# Shaping a nanobody against dihydrodipicolinate synthase

The target is dihydrodipicolinate synthase from Pseudomonadota, an enzyme of lysine biosynthesis. The binder is a nanobody, a single antibody domain with three variable loops, CDR1 to CDR3. All structures here are modeled, so read every effect on binding as a prediction, not a measurement.

Target sequence: MLAKSLDEQIVSYFNEMAPLSKTGILVYNAPGIGITLSPALLERLAEIPNVVGIKQGDLNPTAIDQIANRLRGRLRLFCASDLAFLGPMMAGFDGISTTNSGALPELIVNTFRAVERGDAATARDLHQLWYAYRALARKHGQPQLVKAAMALRGFNGGTVRAPLKPIGDAALAELTRVMQELASDHRSGVTLAR

Starting nanobody: QVQLVESGGGSVQPGESLRLSCQASGRISNFIAMAWYRQAPGKQRELVARIFGTGAAEYGDSAWGRFTISRDNTRNTVYLQMTSLNVEDTAVYYCNGFAVDGRGPKDPEEYWGRGTQVTVSS

Co-folded model of the target and the binder:
């Protein structure tokens, strides 16, 4: 007695799930959390009504190119990495899926716009500034560093306490230097509070 | 050269309040952040509270819910309002400031006061 192929089981699952969603299904394709979905299988899923996009976690350059060539314009394509997103943007992905952009949304938007207009030098330069900030967040703790970056930008109202432990003085010094470099590059769109 | 001078320390009983002041010899608007630290005998110095030039404040675990940091730019002064003091709050309290010279990205200069003693005796 033969069982359905794994691909057919996946298609069947999404056929059952998609009509239940009122906002659409975003397919998450990541090698570390389950089965990696082939570009051919993703094309089959794109034919299912109410499957609207892919959050792509497999950042192999060949996989990115295959997904972009097969699915751009048919599904919304989101890169799951906030570090390795420049390649997927160049390949035609529609955006990134991250919460780390909370203090610097202008930088991410302006990097994407530089890619859209074909300004590779600007896109590279802005991505390098983002990478420097993101490296600090990894080193010193994402919630605490993002909170300090928002405070330097004047985004906190001052009446809501955060229970998080503040970053240390050395981390604040590093963050200040990076944030001043961002603000000095007018292409970033980043301003610091006075 | 900026100098930070703390005042307002003293001896109090548990449950009482104190307000510490830190007066700067220069404009505190030149500081991206100012802070209070404390050091009890035999312990490492710890952050109590920090206030950014934007007015945003952060608190260490020991200060949460009991202490308030604030700033008055016209008096070049940063305050620490301490309430519900207990014996564990006994320490030397230090004012700290983080300033940049206004030129491009580089390491800010750090300034420290000499400290003011707070003693909470049961």
């Amino acid at each position: 007695m033969l069982a359905k192929s794994l691909d057919e089981q996946i298609v069947s699952y999404f056929n059952e799930m998609a009509p239940l969603s009122k906002t659409g299904i975003l397919v998450y394709n990541a090698p570390g959390i389950g089965i990696t979905l082939s570009p051919a299988l993703l094309e089959r899923l794109a034919e299912i009504p109410n499957v609207v996009g892919i959050k792509q976690g497999d950042l192999n350059p060949t996989a990115i190119d295959q997904i972009a060539n097969r699915l751009r314009g048919r599904l919304r394509l989101f890169c799951a990495s906030d570090l390795a997103f420049l390649g997927p943007m160049m390949a035609g992905f529609d955006g990134i899926s991250t919460t780390n952009s909370g203090a610097l949304p202008e930088l991410i938007v302006n990097t994407f716009r530089a890619v859209e207009r074909g300004d590779a030098a600007t896109a590279r330069d802005l991505h390098q500034l983002w990478y420097a900030y993101r490296a600090l967040a990894r080193k010193h703790g994402q919630p605490q560093l993002v909170k300090a970056a928002m405070a330097l930008r004047g985004f906190n109202g001052g009446t809501v306490r955060a229970p998080l432990k503040p970053i240390g003085d050395a981390a604040l010094a590093e963050l200040t230097r990076v944030m001043q470099e961002l603000a000095s590059d007018h292409r970033s769109g980043v301003t610091l509070a006075r | 050269q900026v100098q930070l001078v703390e005042s307002g320390g003293g001896s109090v009983q548990p449950g009482e309040s104190l307000r510490l002041s830190c007066q700067a010899s220069g404009r505190i608007s030149n500081f991206i952040a100012m802070a209070w630290y404390r050091q009890a005998p035999g312990k490492q110095r710890e952050l109590v509270a920090r206030i950014f030039g934007t007015g945003a404040a952060e608190y260490g675990d020991s200060a949460w819910g009991r202490f308030t940091i604030s700033r008055d730019n016209t008096r070049n002064t940063v305050y620490l309002q301490m309430t519900s003091l207990n014996v564990e709050d006994t320490a030397v309290y230090y004012c700290n400031g983080f300033a940049v010279d206004g030129r491009g990205p580089k390491d800010p200069e750090e300034y420290w006061g000499r400290g003011t003693q707070v003693t909470v005796s049961s």

Residues are numbered sequentially along each chain, without an antibody numbering scheme.

The starting design sits across two target helices and their neighboring loops. In CDR2, F52 lies against target A148, A151, L152 and L172, while R50 reaches target I167 and D169. I32 in CDR1 meets target T176, CDR3 runs along the helix from target D169 to E181, and framework residues rest on the loop leading to target P166.

Each trial alters the working design, meaning the best nanobody so far, and is judged against it.

## Trial 1: I32L and Y59H

What happens when I32 in CDR1 becomes its isomer leucine and Y59 in CDR2 becomes histidine?

Result: The variant is predicted to bind worse. I32 packs against target T176, and Y59 grazes target L164 and P166. The variant has no reliable pose, so its contacts cannot show which substitution is responsible.

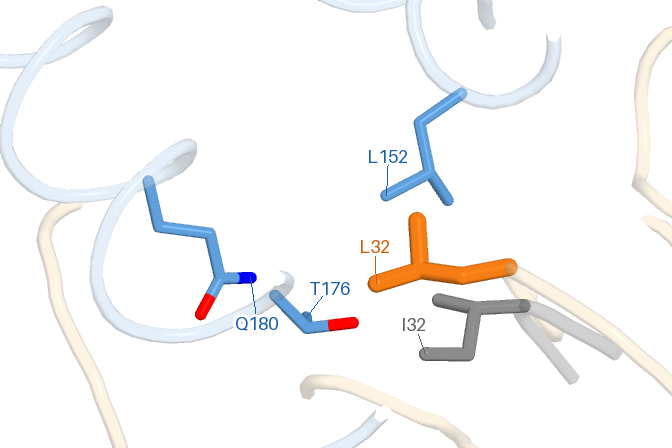
I32L near target L152, T176 and Q180, with the old side chain gray, the new one orange and target residues blue. Throughout, dashed lines are the polar contacts of just the one model drawn; a bond that most other predictions lack is treated as absent in the text.

## Trial 2: F52D and F98N

How does the design respond to aspartate at 52 in CDR2 and asparagine at 98 in CDR3?

Result: Together they are predicted to be very harmful, and no convincing complex emerges. F52 covers a nonpolar patch that includes target L172, and F98 lies on target D169 and L172. Small polar groups would probably cover that leucine poorly.

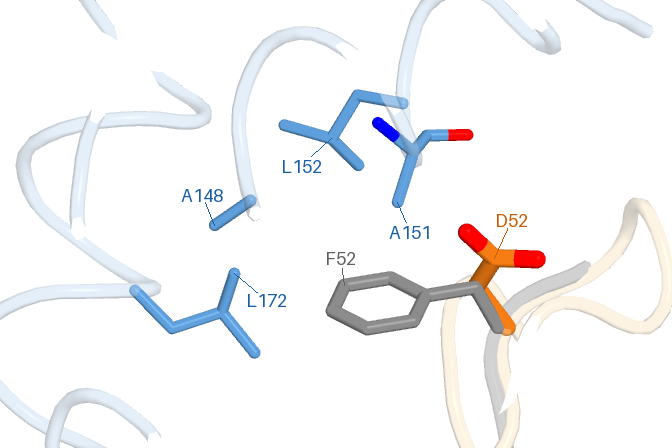
F52D, with the variant laid onto the earlier pose, beside target A148, A151, L152 and L172.

## Trial 3: F52D

And what does F52D do alone?

Result: This design is predicted to bind far worse. One substitution is enough to leave the pose uncertain. Target A148, A151, L152 and L172 offer only hydrocarbon side chains, so aspartate would likely shed water without gaining a polar partner.

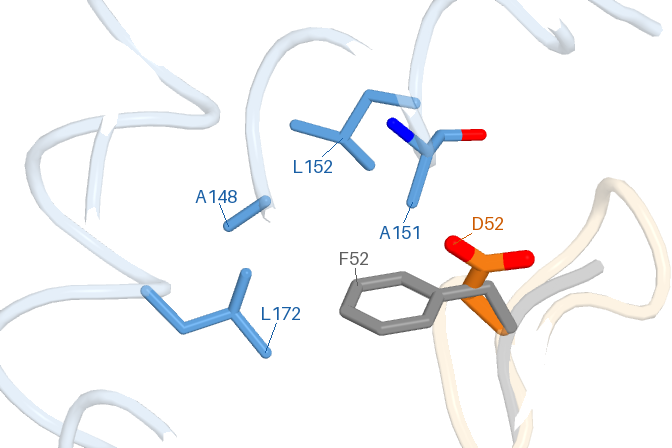
F52D alone, overlaid on the earlier pose, with target A148, A151, L152 and L172.

## Trial 4: R50G

What follows when glycine replaces R50 in CDR2?

Result: R50G is predicted to be severely harmful, and the nanobody finds no settled placement. R50 hydrogen-bonds to the backbone of target I167, forms a salt bridge with target D169 and packs against target L172. Glycine has no side chain for any of these jobs, which plausibly explains the loss.

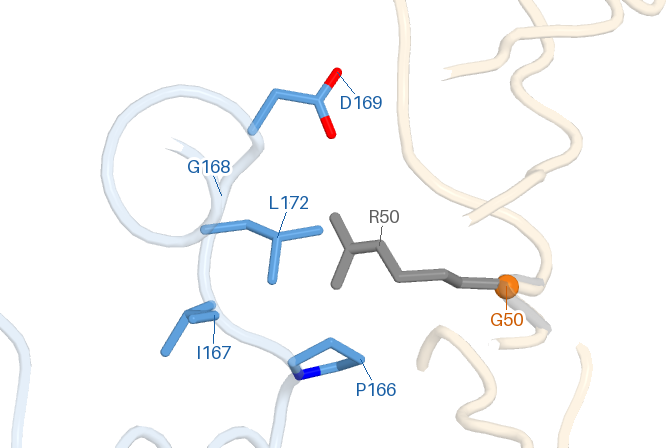
R50G, superimposed on the earlier pose, near target P166, I167, G168, D169 and L172.

## Trial 5: G53L and E58Y

How do two larger CDR2 residues fare, leucine at 53 and tyrosine at 58?

Result: The pair is predicted to bind much worse. G53 has no lasting target contact, and E58 rests on target P166. Crowding or a changed loop shape is possible, but without a trustworthy pose the cause stays open.

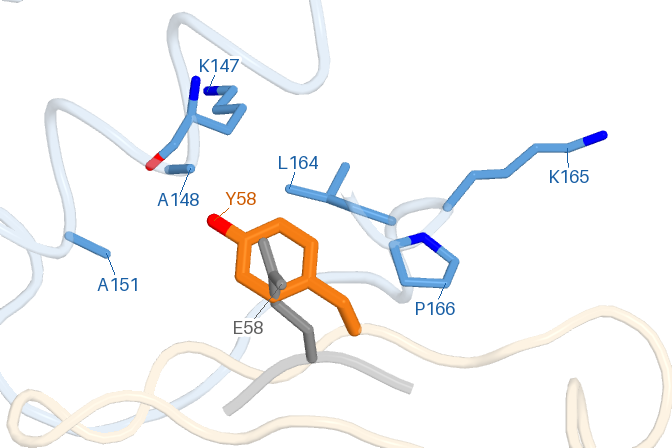
E58Y with target K147, A148, A151, L164, K165 and P166.

## Trial 6: I32Q and Y59M

What about polar glutamine at 32 with flexible methionine at 59?

Result: These substitutions are predicted to be strongly harmful, leaving no dependable pose. Glutamine may suit target T176 less well than isoleucine does, or the ring of Y59, brushing target L164 and P166, may be missed. As in trial 1, the effects cannot be separated.

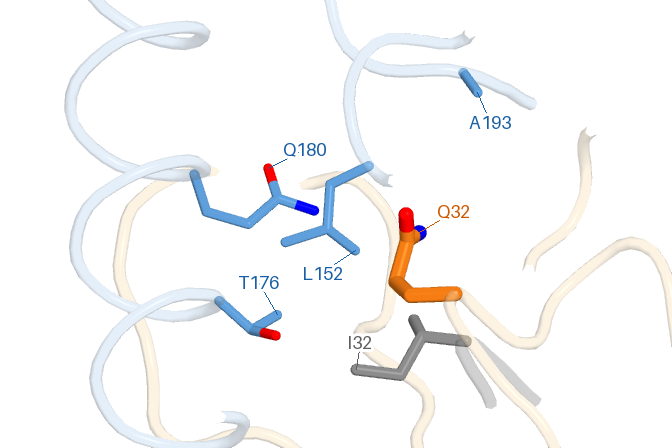
I32Q beside target L152, T176, Q180 and A193.

## Trial 7: F52Y and E110R

What comes of adding a hydroxyl to the ring at 52 while reversing the charge at 110 in CDR3?

Result: The variant is predicted to bind better and becomes the working design. Y52 keeps the packing on target A151, L152 and L172, though not A148. E110 puts a negative charge near target D169, whereas R110 lightly touches target D169, A170 and A173. Relief of repulsion is a reasonable explanation, although this trial isolates neither substitution.

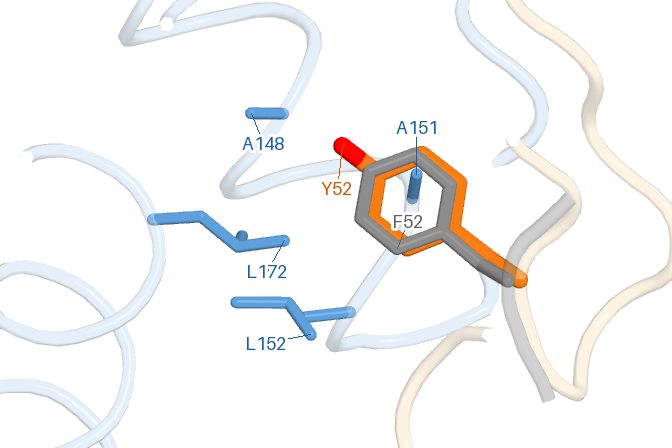
F52Y against target A148, A151, L152 and L172.

## Trial 8: Y52K and R110F

What if the ring and the positive charge trade places, with lysine at 52 and phenylalanine at 110?

Result: The exchange is predicted to be very harmful, and the complex cannot be placed with confidence. Lysine would bring charge to the nonpolar patch under Y52, while phenylalanine would remove the positive charge near target D169. Either could contribute.

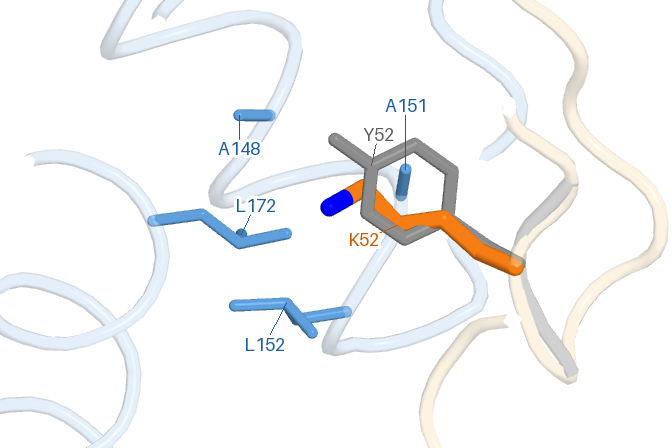
Y52K, laid onto the earlier pose, with target A148, A151, L152 and L172.

## Trial 9: R50L and G53P

How does CDR2 take leucine at 50 and proline at 53?

Result: This variant is predicted to bind far worse and lacks a credible pose. Leucine cannot reproduce the polar bonds of R50 to target I167 and D169. Proline may also distort the backbone where G53 skims target R194.

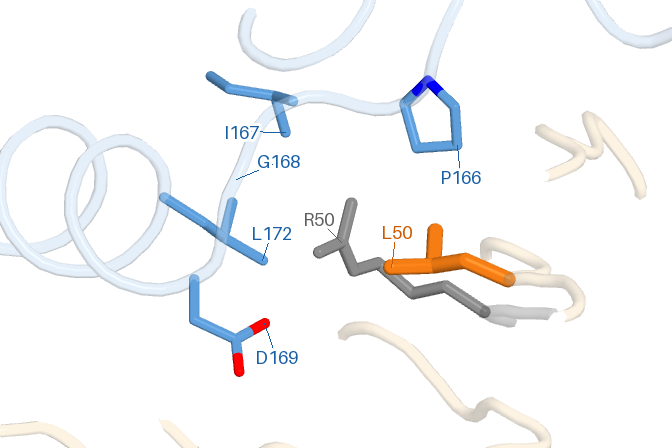
R50L near target P166, I167, G168, D169 and L172.

## Trial 10: A33M and F98A

What happens when A33 in CDR1 grows to methionine and F98 shrinks to alanine?

Result: The combination is predicted to be harmless but no improvement, and is not kept. A98 gives up the packing on target D169 and L172, while M33 settles onto L172, which A33 only brushes. One side chain may be compensating for the other. Elsewhere, R110 gains a salt bridge to target D169, V100 meets target Q180, and D61 leaves target K165.

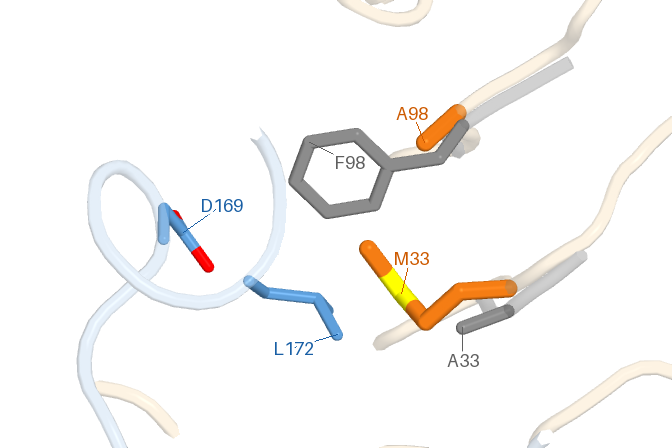
F98A and A33M beside target D169 and L172.

## Trial 11: Y52M

What does methionine, nonpolar but ringless, do at 52?

Result: Y52M is predicted to be highly harmful. No clear pose replaces the one with tyrosine on target A151, L152 and L172. Hydrophobicity alone seems insufficient here, and the broad, rigid face of a ring probably matters.

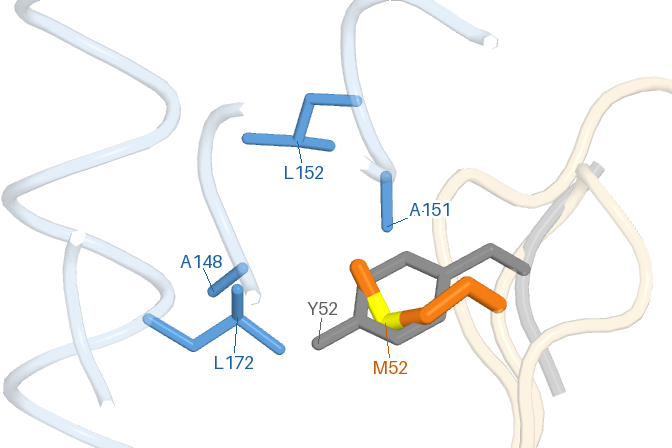
Y52M with target A148, A151, L152 and L172.

## Trial 12: P105V

What is the effect of valine in place of P105 in CDR3?

Result: The design is predicted to bind about as well, so P105 stays. Valine keeps the packing on target Q180 and E181 and adds target R177, while D61 loses contact with target K165. This spot apparently accepts either compact nonpolar residue.

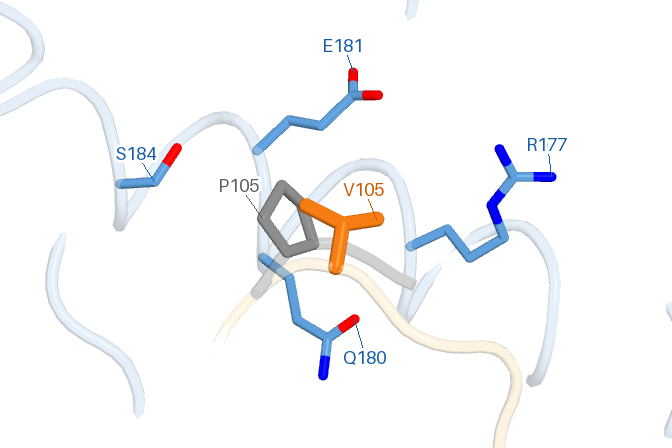
P105V along target R177, Q180, E181 and S184.

## Trial 13: A56M and Y59F

How does CDR2 respond to methionine at 56 and removal of the hydroxyl at 59?

Result: The pair is predicted to be neutral and is not carried forward. Where A56 just grazes target A151, M56 packs on target K147, A151 and G158. F59 stays in light contact, and V100 gains target Q180. However, T54 loses its hydrogen bond to the backbone of target A151, perhaps offsetting the added packing.

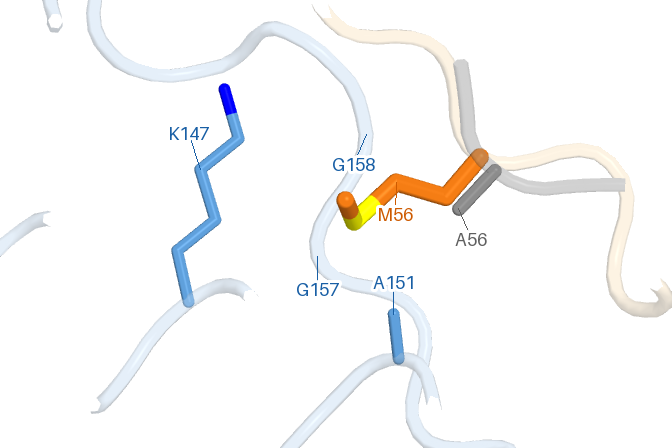
A56M near target K147, A151, G157 and G158.

## Trial 14: F98L

What changes when leucine replaces the ring at 98?

Result: F98L is predicted to be helpful and joins the working design. The side chain shifts from target D169 and L172 to L172 and A173, and R110 forms a salt bridge with D169. A smaller residue may let arginine reach the aspartate. That bridge also appears with A98 in trial 10, but leucine additionally keeps its own nonpolar packing.

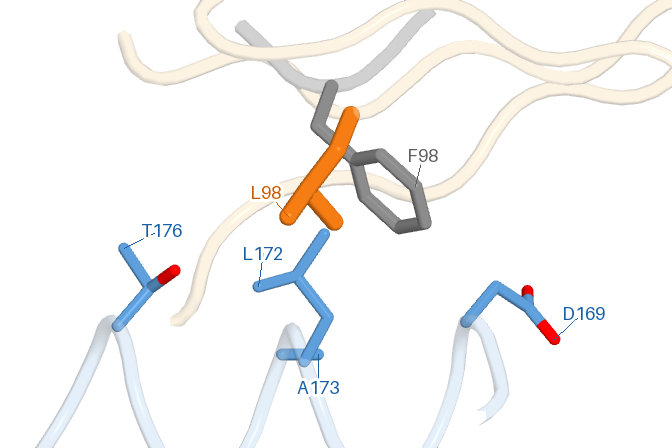
F98L beside target D169, L172, A173 and T176.

## Trial 15: G53N and A57T

How do two small polar residues fare in CDR2, asparagine at 53 and threonine at 57?

Result: This variant is predicted to bind better, and both substitutions are kept. G53 only skims target R194, whereas N53 hydrogen-bonds to its backbone. Likewise, T57 turns the faint contact of A57 with target G158 and T159 into a hydrogen bond to T159. Either bond, or both, could account for the gain.

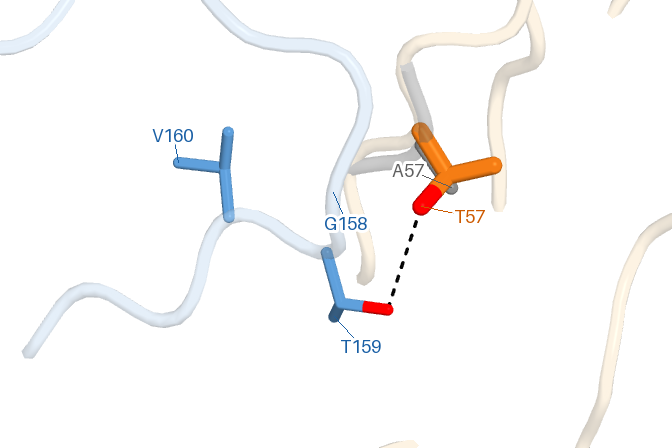
A57T next to target G158, T159 and V160.

## Trial 16: V100Q and D107F

What do glutamine at 100 and phenylalanine at 107 do for CDR3?

Result: They are predicted to be harmless, without benefit, so the working design stands. Q100 hydrogen-bonds to target Q180, which V100 only brushes. F107 packs on target R177, replacing the salt bridge of D107. R110 gains packing on target D169, but N96, P105 and P108 lose theirs on target D169, E181 and A173, respectively. The changes seem to cancel.

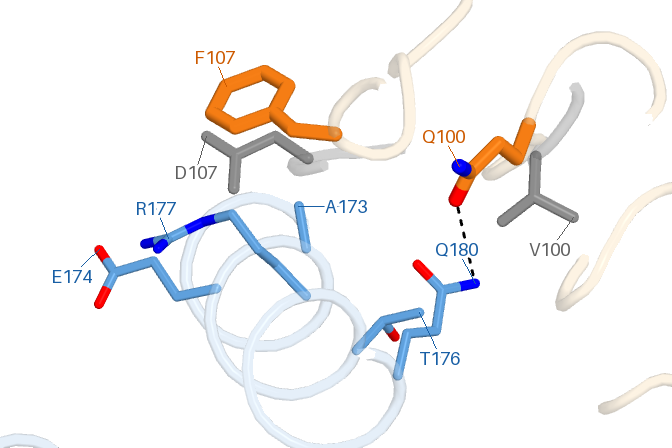
D107F and V100Q with target A173, E174, T176, R177 and Q180.

## Trial 17: R110E

What happens when position 110 returns to glutamate?

Result: The reversion is predicted to bind worse. R110 pairs with target D169 and packs on target A170 and A173, whereas E110 presses a like charge against D169. N96 and W112 also lose their contacts with that aspartate, although I32 gains target L152. This single substitution supports a real preference for arginine over glutamate in the models, probably because of charge.

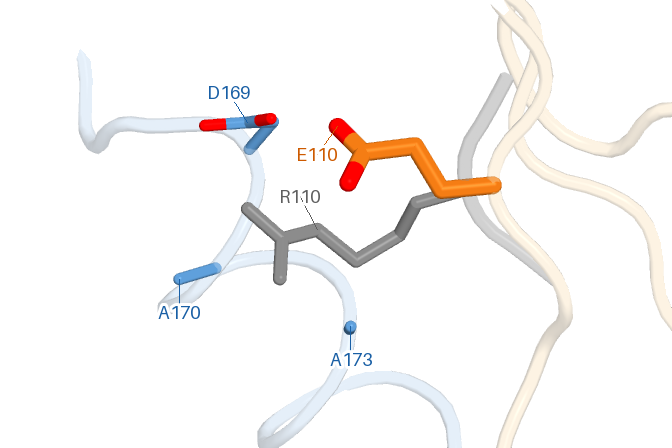
R110E facing target D169, A170 and A173.

## Trial 18: Y52V and D107Y

How does the design take valine at 52 with tyrosine at 107?

Result: The combination is predicted to be very harmful. V52 still meets target A151 and L152 but no longer reaches L172. Y107 loses the salt bridge to target R177 and holds no lasting contact. E109 takes over that bridge and V100 gains target T176 and R177, while N96, P105 and P108 lose packing. Since trial 16 tolerates similar CDR3 losses, valine is the likelier cause, though it is not isolated.

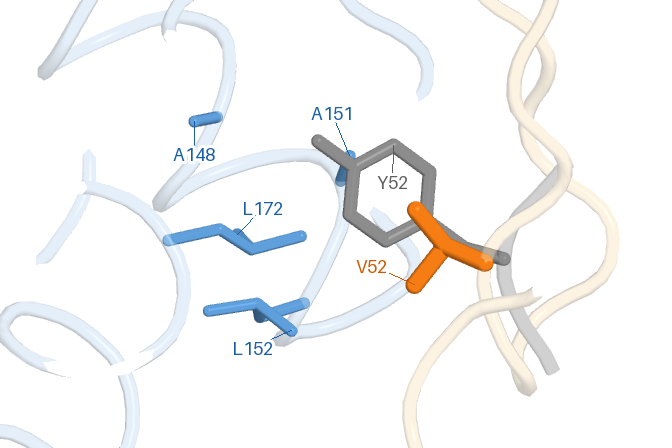
Y52V against target A148, A151, L152 and L172.

## The final design

The best design comes from trial 15 and carries F52Y, G53N, A57T, F98L and E110R. It is predicted to bind far better than the start, with moderate confidence in the modeled interface.

Final nanobody: QVQLVESGGGSVQPGESLRLSCQASGRISNFIAMAWYRQAPGKQRELVARIYNTGATEYGDSAWGRFTISRDNTRNTVYLQMTSLNVEDTAVYYCNGLAVDGRGPKDPERYWGRGTQVTVSS

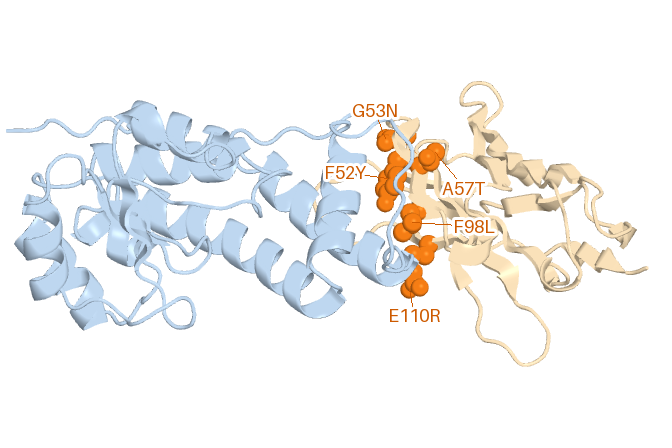
The final complex, with the target pale blue, the binder pale orange and side chains that differ from the start as orange spheres.

## What this target wants

The predictions favor an aromatic ring at binder position 52, spanning target A151, L152 and L172. Phenylalanine and tyrosine both serve, while every ringless replacement tried belongs to a much poorer design. They also favor R50, which reaches the backbone of target I167 and packs on L172.

Around target D169, the models prefer arginine to glutamate at 110, and leucine to phenylalanine at 98, where it covers target L172 and A173. Asparagine at 53 and threonine at 57 are favored as a pair, bonding to target R194 and T159.

Positions 56, 100, 105 and 107 look more tolerant, though new contacts there bring no predicted gain. Keeping I32 is prudent, even though it is never changed alone. Above all, avoid losing the ring at 52, stripping the arginine from 50, or placing negative charge beside target D169.